Our target is a gamma-glutamylcyclotransferase from Eubacteriales: MKKSYKLYAAYGSNMSLKQMARRCPGAKIFGVGVIENYKLTFRGSRRGLANIEKNEGASIPVVLWKITAICEKALDFYEGFPKLYVKKQIPVRFEEEEIEAMTYVMSDRYCNFPVKPSPYYIEMLQQGYESHGIIKDGIFDAVQDIYRELAMKKIYQR

We start from this 70-residue minibinder: MNLNPEEMEELRPGIKIREDIFEYSKKKGIDVEEQERKHAQALEDLEEGKITLDEFMEKSDELITEIFLQ

Computed backbone of the complex, before any changes:
């Protein structure tokens, strides 16, 4: 039988049950997984948004969603695909197995600009993690990283 | 004080996030006592109109940077 859904791995605001119910009413939770050898970062232009970047030994939690083609089109709109985010297939560790899922990663246009996230965006990420019983330390590790990165950039440019 | 909608949206969660950063940093063994006192003073100054929202946000960013560079 043909699958009628695609797996989507969310590591940002779409981890939130509330946000996904609004954006993609037909999406169903598949489970919580981990993307290995990537870390959470903040990039963009005016405000920092979540991205993931290769980092040996790091990992990030994701929520795996079952989404329909209609849901994917709605997500494309919210993600600013393809200008702000582009799509990638990425392996996700789920219950001792590796499965392939689609995720959004920031486009080349924006992914090299470190930018602090707003307090509202950080709070939204925390709510997403809390909804799934995920400890929030990883969010603050990424917040620490962006503050350090910007401070070092300022020193270097002196 | 006549904050625009974006500024109003950031004020309340911004205070909470800074408190969360202080708690996170203490769990990592970082001494944040001085920064906590300075943040509390800056918030009082904002509430009393002695500094602007922009000045408060800049001070808060400086305090967070001090903590995270330790």
């Amino acid at each position: 039988m043909k699958k009628s859904y695609k797996l989507y791995a969310a590591y940002g605001s779409n981890m939130s049950l509330k946000q996904m119910a609004r954006r993609c009413p037909g999406a169903k939770i598949f489970g919580v997984g981990v993307i290995e050898n990537y870390k959470l970062t903040f990039r963009g232009s005016r405000r920092g948004l979540a991205n993931i970047e290769k980092n040996e030994g790091a990992s990030i939690p994701v929520v795996l969603w079952k989404i329909t083609a209609i849901c994917e089109k709605a997500l494309d709109f919210y993600e600013g695909f393809p200008k702000l985010y582009v799509k990638k297939q990425i392996p996700v560790r789920f219950e001792e197995e590796e499965i392939e899922a689609m995720t959004y990663v920031m486009s080349d246009r924006y992914c090299n600009f470190p930018v602090k996230p707003s307090p509202y965006y950080i709070e939204m990420l925390q709510q997403g993690y809390e909804s799934h019983g995920i400890i929030k330390d990883g969010i603050f590790d990424a917040v620490q990283d962006i503050y350090r990165e910007l401070a070092m950039k300022k020193i270097y440019q002196r | 004080m006549n904050l625009n909608p974006e500024e109003m949206e950031e004020l309340r969660p911004g205070i909470k996030i800074r408190e969360d950063i202080f708690e996170y940093s203490k769990k990592k063994g970082i001494d944040v006592e001085e920064q906590e006192r300075k943040h509390a003073q800056a918030l009082e100054d904002l509430e009393e109109g002695k500094i602007t929202l922009d000045e408060f946000m800049e001070k808060s960013d400086e305090l967070i940077t001090e903590i995270f560079l330790q």

The site is mostly helical. At one end, the target presents P119, Y120 and I122 beside the acidic E123. F140, V143 and Y147 offer more hydrophobic surface, bordered by the acidic D137 and D141 and the basic K116 and R148. The binder's first helix runs from the P119 region past F140, while its third helix lies over Y147.

As we go, residues numbered above 100 are the target's, and the rest are the binder's. Every structure here is predicted, and every outcome is inferred from those structures without any measurement. We compare each mutant with the baseline, the best design so far.

## Mutant 1: K27R

We begin on the first helix, where K27 forms a salt bridge with the target's D137. With arginine in its place, the design is predicted to bind far more tightly, and K27R enters the baseline.

R27 keeps the same bridge, while Y24 gains contact with D137 and P13 with Y120. Arginine's broad, flat charged group may hold the carboxylate in a better geometry, though the contacts hardly explain so large a gain.

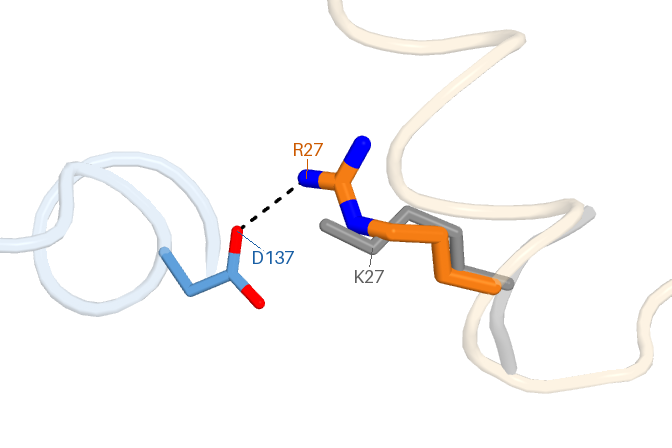
K27R beside the target's D137, with the old side chain in gray, the new one in orange and the target's residues in blue. Only one of the repeated predictions is pictured each time, with dashes for its possible hydrogen bonds; some don't hold up in repeat predictions, and the text doesn't count them.

## Mutant 2: I21V+F68L

I21 rests against F140. On the third helix, F68 covers V143, Q144 and Y147, with a backbone hydrogen bond to R148. Making both side chains smaller leaves the mutant far behind in the prediction.

The model cannot place this binder reliably, so we have no new contacts to read. Lost hydrophobic bulk is a plausible cause, but either change could be responsible.

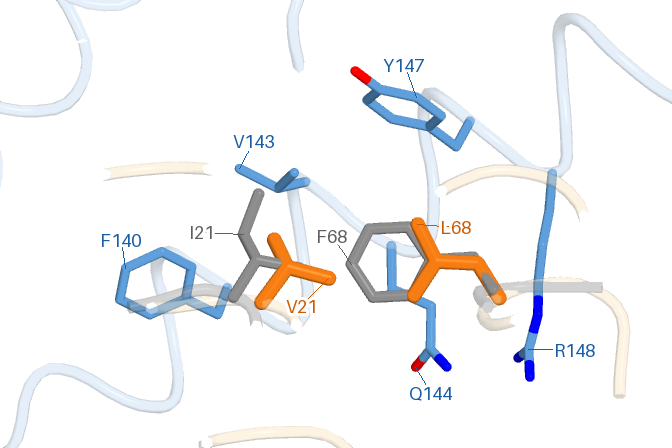
I21V+F68L with the target's F140, V143, Q144, Y147 and R148.

## Mutant 3: D20N+Y24R+F68R

D20 hydrogen-bonds to Q126 and touches F140. Y24 lies across D137, F140 and D141, hydrogen-bonding to the last, and F68 sits on the patch around Y147. By the model, this mutant is far less likely to bind.

Again, no dependable arrangement emerges. Trading two aromatic rings for flexible, charged arginines probably leaves nonpolar surface poorly covered, although D20N may contribute.

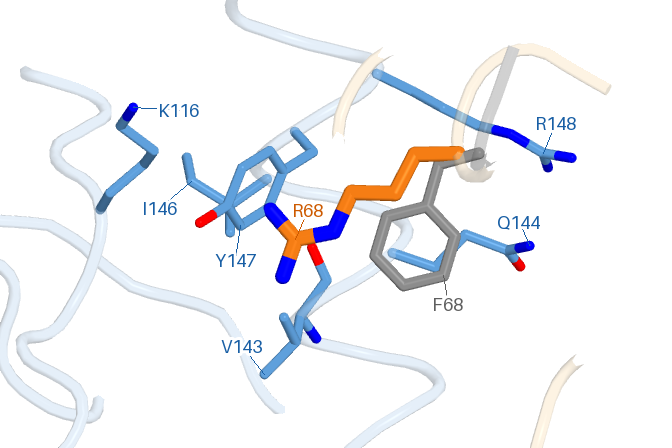
F68R, laid onto the earlier design's pose, near the target's V143, Q144, Y147 and R148.

## Mutant 4: I17L+Y24A+F68T

Here I17, which touches P119, I122 and E123, changes along with the rings that lie on F140 and Y147. The result scores below the baseline.

L17 reaches P119, I122 and F140. A24 keeps only F140, losing the hydrogen bond to D141, and T68 holds Q144 and R148 but gives up V143 and Y147. The short replacements seem unable to span the surface that the rings cover.

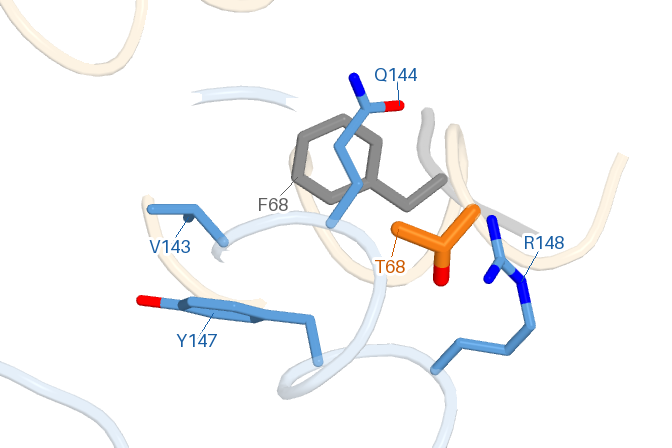
F68T with the target's V143, Q144, Y147 and R148.

## Mutant 5: D20Y

Now a single change puts tyrosine in place of D20, the aspartate that bonds to Q126 and leans on F140. It is predicted to weaken binding.

Y20 contacts K136 and F140, but the hydrogen bond to Q126 disappears, as does the one from the binder's K16. This suggests that a small polar partner for Q126 is worth more here than an extra ring.

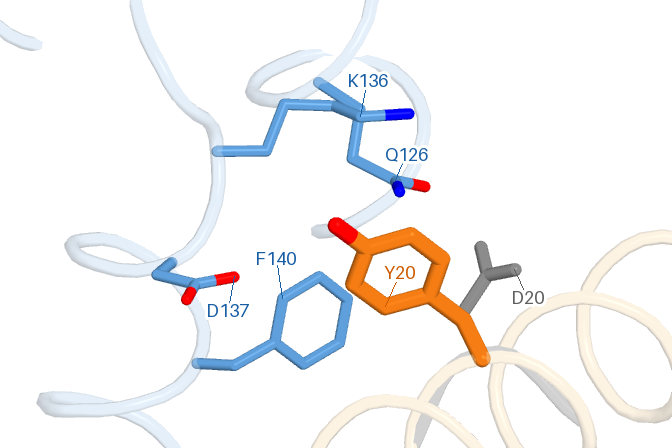
D20Y among the target's Q126, K136, D137 and F140.

## Mutant 6: Y24W+L69S

Y24 spans F140 and the neighbouring aspartates, while L69, near the binder's end, meets R148 and A151. With tryptophan and serine there, the design comes out behind in the prediction.

W24 still hydrogen-bonds to D141, but S69 only grazes Y147. The whole binder shifts, and P13 leaves P119 and Y120. The larger ring may force that movement, or losing the leucine may allow it.

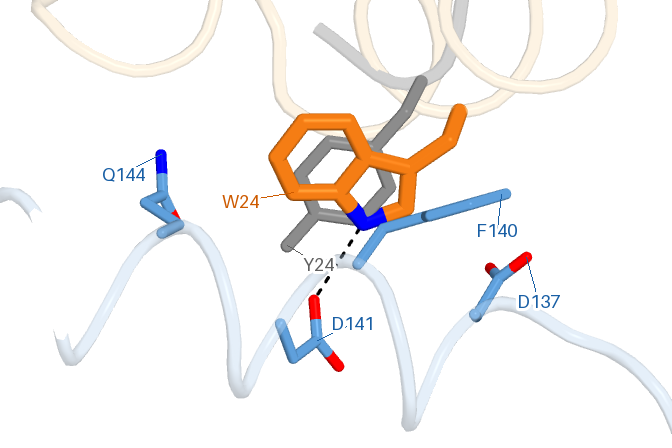
Y24W with the target's D137, F140, D141 and Q144.

## Mutant 7: I17T+T65E

I17 sits against P119, I122 and E123, whereas T65 just brushes Y147 and A151. This pair of changes makes binding less likely, by the model.

T17 hydrogen-bonds to the backbone of P119 and touches I122, and E65 lies against Y147. Elsewhere, K16 loses its bond to Q126 and K28 its bridge to D141. The new hydrogen bond may not repay the cost of putting polar groups on hydrophobic surface.

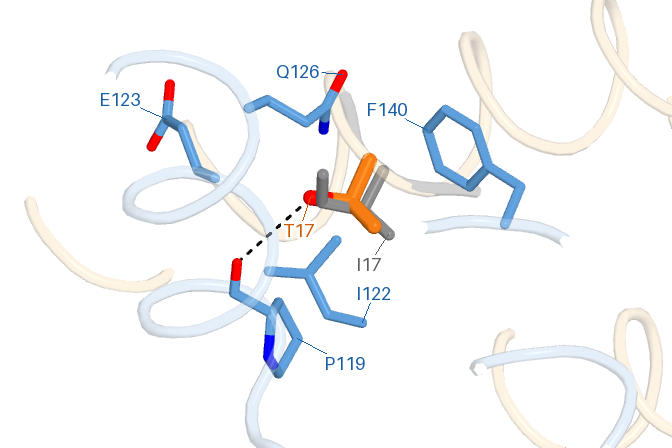
I17T near the target's P119, I122 and E123.

## Mutant 8: G14A+I17F

G14 makes only glancing contact with P119, and one turn along, I17 touches P119, I122 and E123. With alanine and phenylalanine, the mutant scores above the baseline, so we carry both forward.

A14 still only skims P119, while F17 stretches from P119 and I122 to F140 and V143. A hydrophobic side chain probably suits that surface, and alanine generally steadies a helix better than glycine. We cannot assign the gain to either alone.

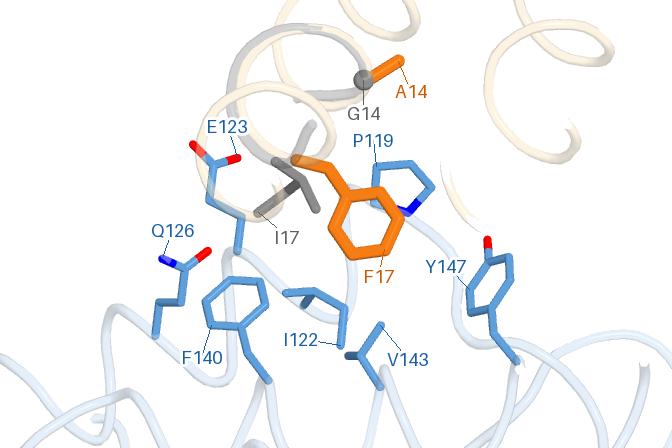
G14A+I17F with target residues including P119, I122, F140 and V143.

## Mutant 9: F17N+Y24F

Next, F17 on that hydrophobic surface becomes asparagine, and Y24 loses the hydroxyl with which it bonds to D141. The mutant is predicted to bind more weakly.

N17 retains P119 and I122 but falls short of F140 and V143. F24 keeps the tyrosine's neighbours without the hydrogen bond. Burying a polar amide and removing that bond are both plausible costs.

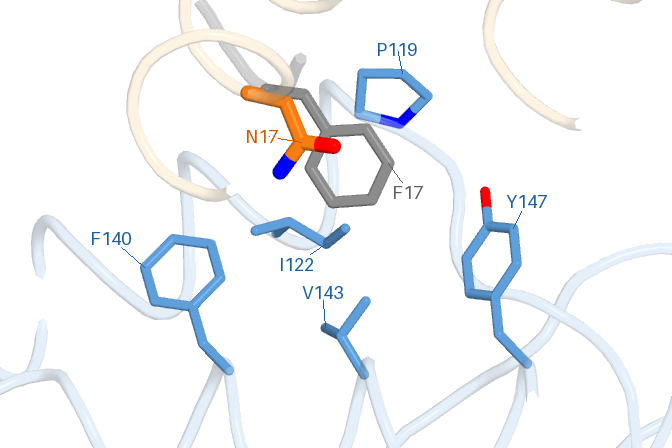
F17N with the target's P119, I122, F140, V143 and Y147.

## Mutant 10: F68N+L69D

Back on the third helix, F68 covers V143, Q144 and Y147, and L69 meets R148 and A151. Making both polar puts the design behind in the prediction.

N68 hydrogen-bonds to R148 and the backbone of Q144, but leaves V143 and Y147. D69 finds no lasting partner, even with the positive R148 nearby. Hydrophobic coverage appears to matter more here than added hydrogen bonds.

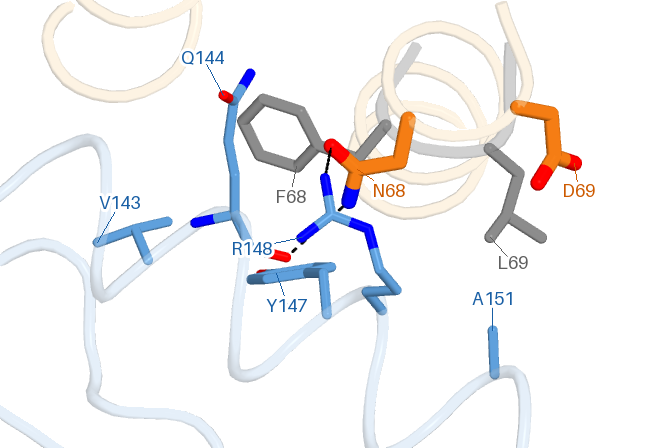
F68N+L69D with the target's V143, Q144, Y147, R148 and A151.

## Mutant 11: P13L+E44K+I64T

This mutant alters all three helices. P13 touches P119, E44 has no regular contact with the target, and I64 rests on Y147. Together the changes are predicted to strengthen binding, and all three join the baseline.

L13 lies against Y120 and E123, and K16 takes over from R12 in bridging to E123. K44 stays out of the interface, and T64 keeps Y147. Leucine may offer better reach and a more regular helix than proline, but its share of the gain is not isolated.

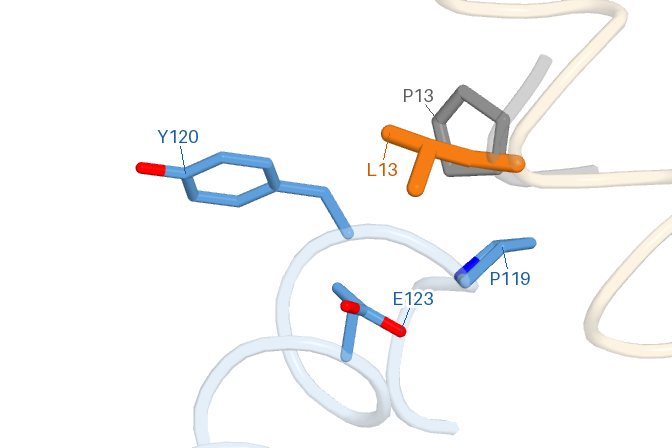
P13L beside the target's P119, Y120 and E123.

## Mutant 12: I21F+F68L

Suppose we add a ring at I21, which touches F140, and remove the one at F68, over V143, Q144 and Y147. The exchange scores below the baseline.

F21 reaches F140, V143 and Q144. L68 touches Q144, Y147 and R148, but loses V143 and the backbone hydrogen bond, and F17 comes off P119. Both mutants containing F68L have fared poorly, which suggests that the ring matters there, although neither tests it alone.

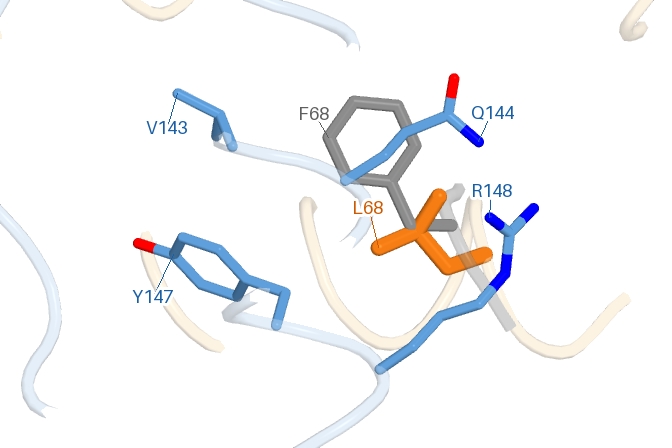
F68L with the target's V143, Q144, Y147 and R148.

## Mutant 13: L13E+T65V

L13 contacts Y120 and E123, while T65 sits at the fringe of Y147. With glutamate and valine, the prediction is about the same, and we keep the baseline.

E13 holds Y120 but brings its negative charge close to E123, whose salt bridge passes from K16 back to R12. V65 settles against Y147. Better packing may offset the repulsion, or both effects may simply be small.

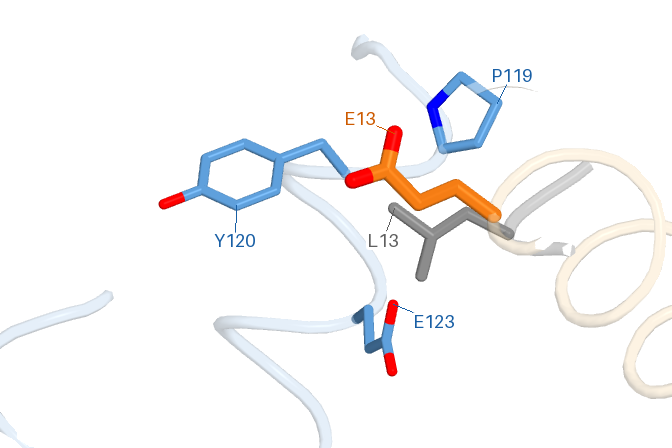
L13E with the target's P119, Y120 and E123.

## Mutant 14: I30H

I30 lies in a binder loop and only brushes Q144. Histidine here scores about level with the baseline and is not adopted.

H30 makes no persistent contact with the target, while R18 gains a hydrogen bond to Y147. Position 30 is probably too peripheral to matter much.

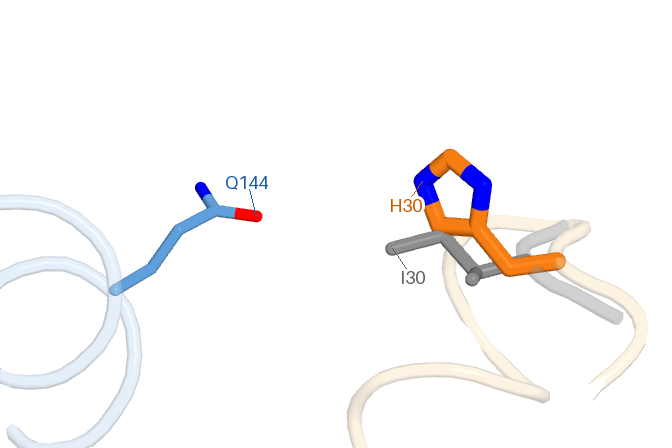
I30H near the target's Q144.

## Mutant 15: L13K+Y24R

Now we place positive charges near the target's acids, replacing L13, beside Y120 and E123, and Y24, across D137, F140 and D141. The mutant is predicted to bind far more weakly.

New salt bridges do form, from K13 to E123, R24 to D137 and K28 to D141. But K16 and R27 lose theirs, so much of this merely swaps partners. R24 also lacks the tyrosine's ring and its hydrogen bond to D141, which is probably costly.

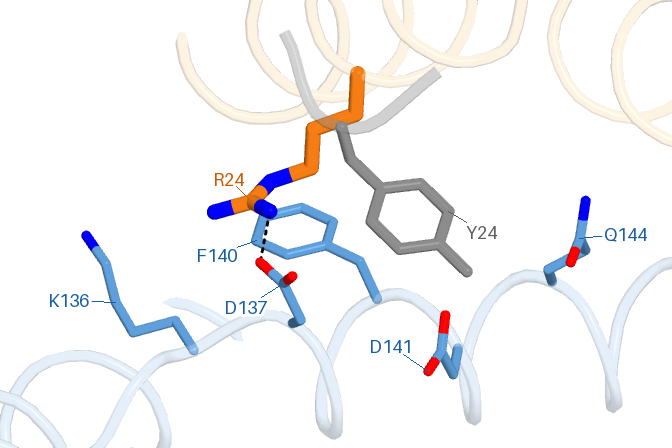
Y24R among the target's K136, D137, F140, D141 and Q144.

## Mutant 16: L13K+L69Y

Lysine again replaces L13 at Y120 and E123, this time with tyrosine replacing L69 at R148 and A151. The combination comes out behind in the prediction.

K13 bridges to E123 as K16 lets go. Y69 reaches A151, M152 and I155 but leaves R148. Either change could be the cost, though the milder drop hints that Y24R did additional harm in the previous mutant.

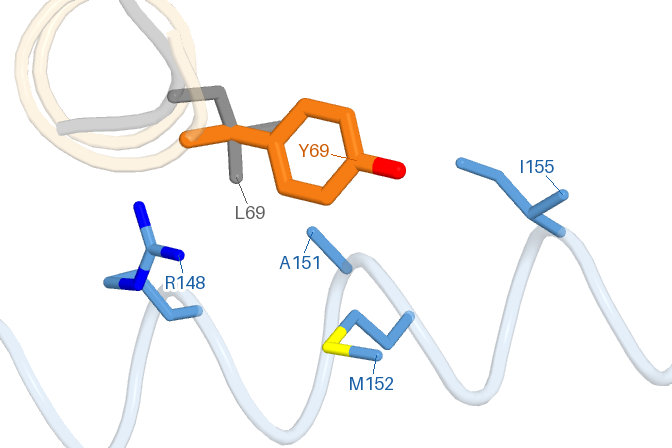
L69Y with the target's R148, A151, M152 and I155.

## Mutant 17: K28R

In the current baseline, K28 makes only faint contact with D137 and D141. Changing it to arginine leaves predicted binding essentially unchanged, so the lysine stays.

R28 forms salt bridges with both aspartates, to no evident benefit. Perhaps they have little more to offer, since R27 and Y24 already engage them. Notice how differently the same substitution behaves at neighbouring positions.

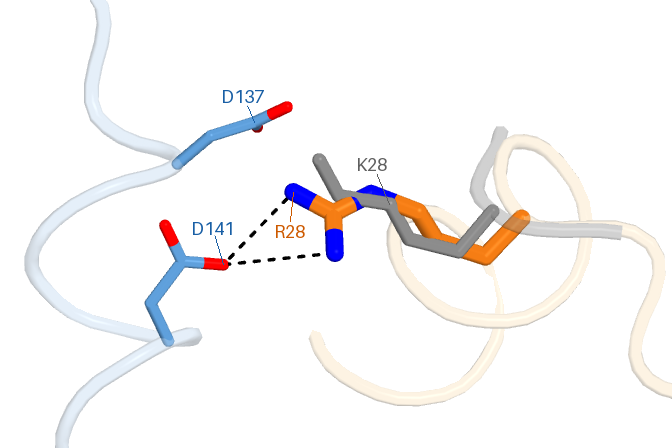
K28R beside the target's D137 and D141.

## Mutant 18: F17L

F17, which touches P119, I122, F140 and V143, now becomes leucine. The two designs roughly tie in the prediction, and the baseline keeps phenylalanine.

L17 contacts only P119 and I122, so the ring's longer reach appears dispensable. Hydrophobic character may be the main need here, which also cautions us against crediting the earlier G14A+I17F gain to the ring.

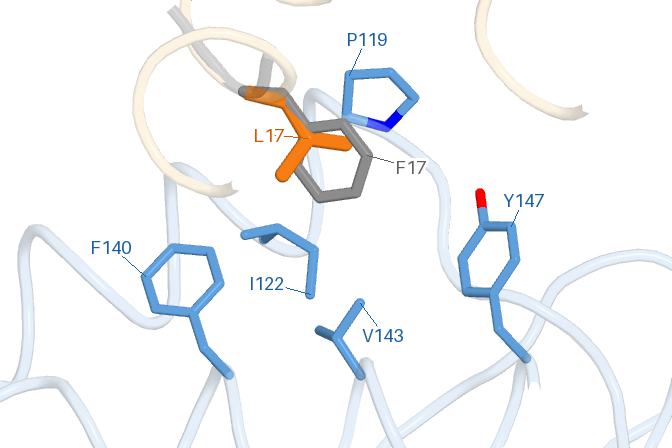
F17L with the target's P119, I122, F140, V143 and Y147.

## Mutant 19: L13G+F68P+L69Q

These changes reach both ends of the interface: L13 at Y120 and E123, F68 on the Y147 patch, and L69 at R148 and A151. The mutant scores far below the baseline.

G13 scarcely reaches P119, P68 only grazes R148, and Q69 keeps R148 without A151. Much of the hydrophobic contact is gone, and glycine and proline probably unsettle their helices too.

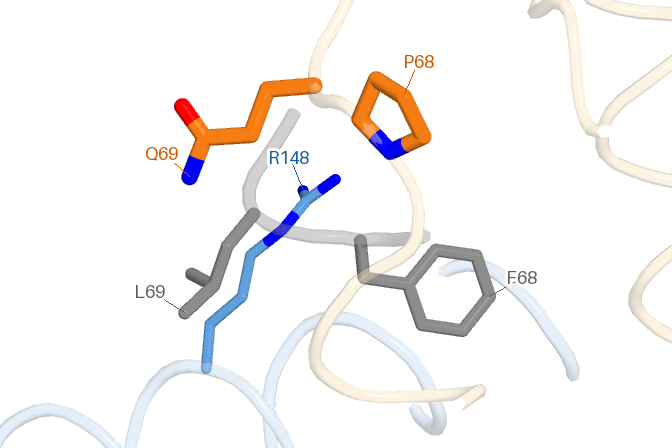
F68P+L69Q near the target's R148, with the old binder laid onto the new pose.

## What this target wants

The best design carries P13L+G14A+I17F+K27R+E44K+I64T. Its interface is confidently modelled, and it is predicted to bind far more tightly than the starting design.

Here is its sequence: MNLNPEEMEELRLAIKFREDIFEYSKRKGIDVEEQERKHAQALKDLEEGKITLDEFMEKSDELTTEIFLQ

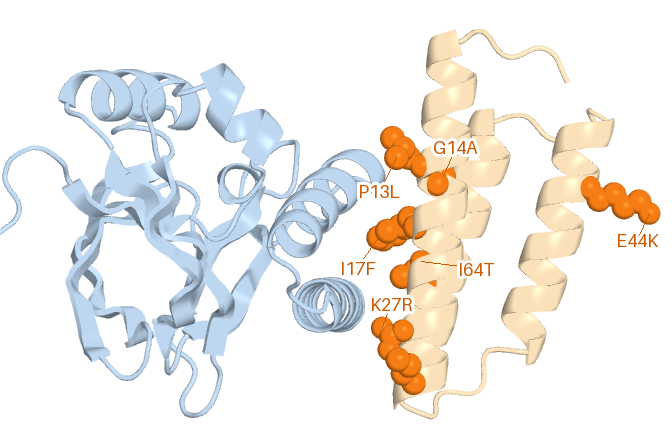
The final complex, with the target in pale blue, the binder in pale orange and the side chains that differ from the start as orange spheres.

The predictions favor two helices presenting a hydrophobic face with polar edges. On the binder's first helix, that means phenylalanine or leucine at 17 against P119 and I122, with I21 against F140. Tyrosine at 24 both covers F140 and hydrogen-bonds to D141. Leucine at 13 and alanine at 14 belong to favored combinations, though neither is tested alone.

On the third helix, the predictions favor F68 over V143, Q144 and Y147, and L69 beside R148 and A151, with T64 also touching Y147. Every mutant that replaces Y24, F68 or L69 falls behind, always in company with other changes.

Around the edges, the clearest preferences are arginine at 27, facing D137, and aspartate over tyrosine at 20, facing Q126. K16 and D61 supply modelled salt bridges to E123 and K116, respectively, but are never varied.

Finally, the predictions argue against small or charged replacements for the rings at 24 and 68, polar side chains at 17 and 69, and helix breakers along the binding face. They also give little reward for another salt bridge to an acid that already has a partner.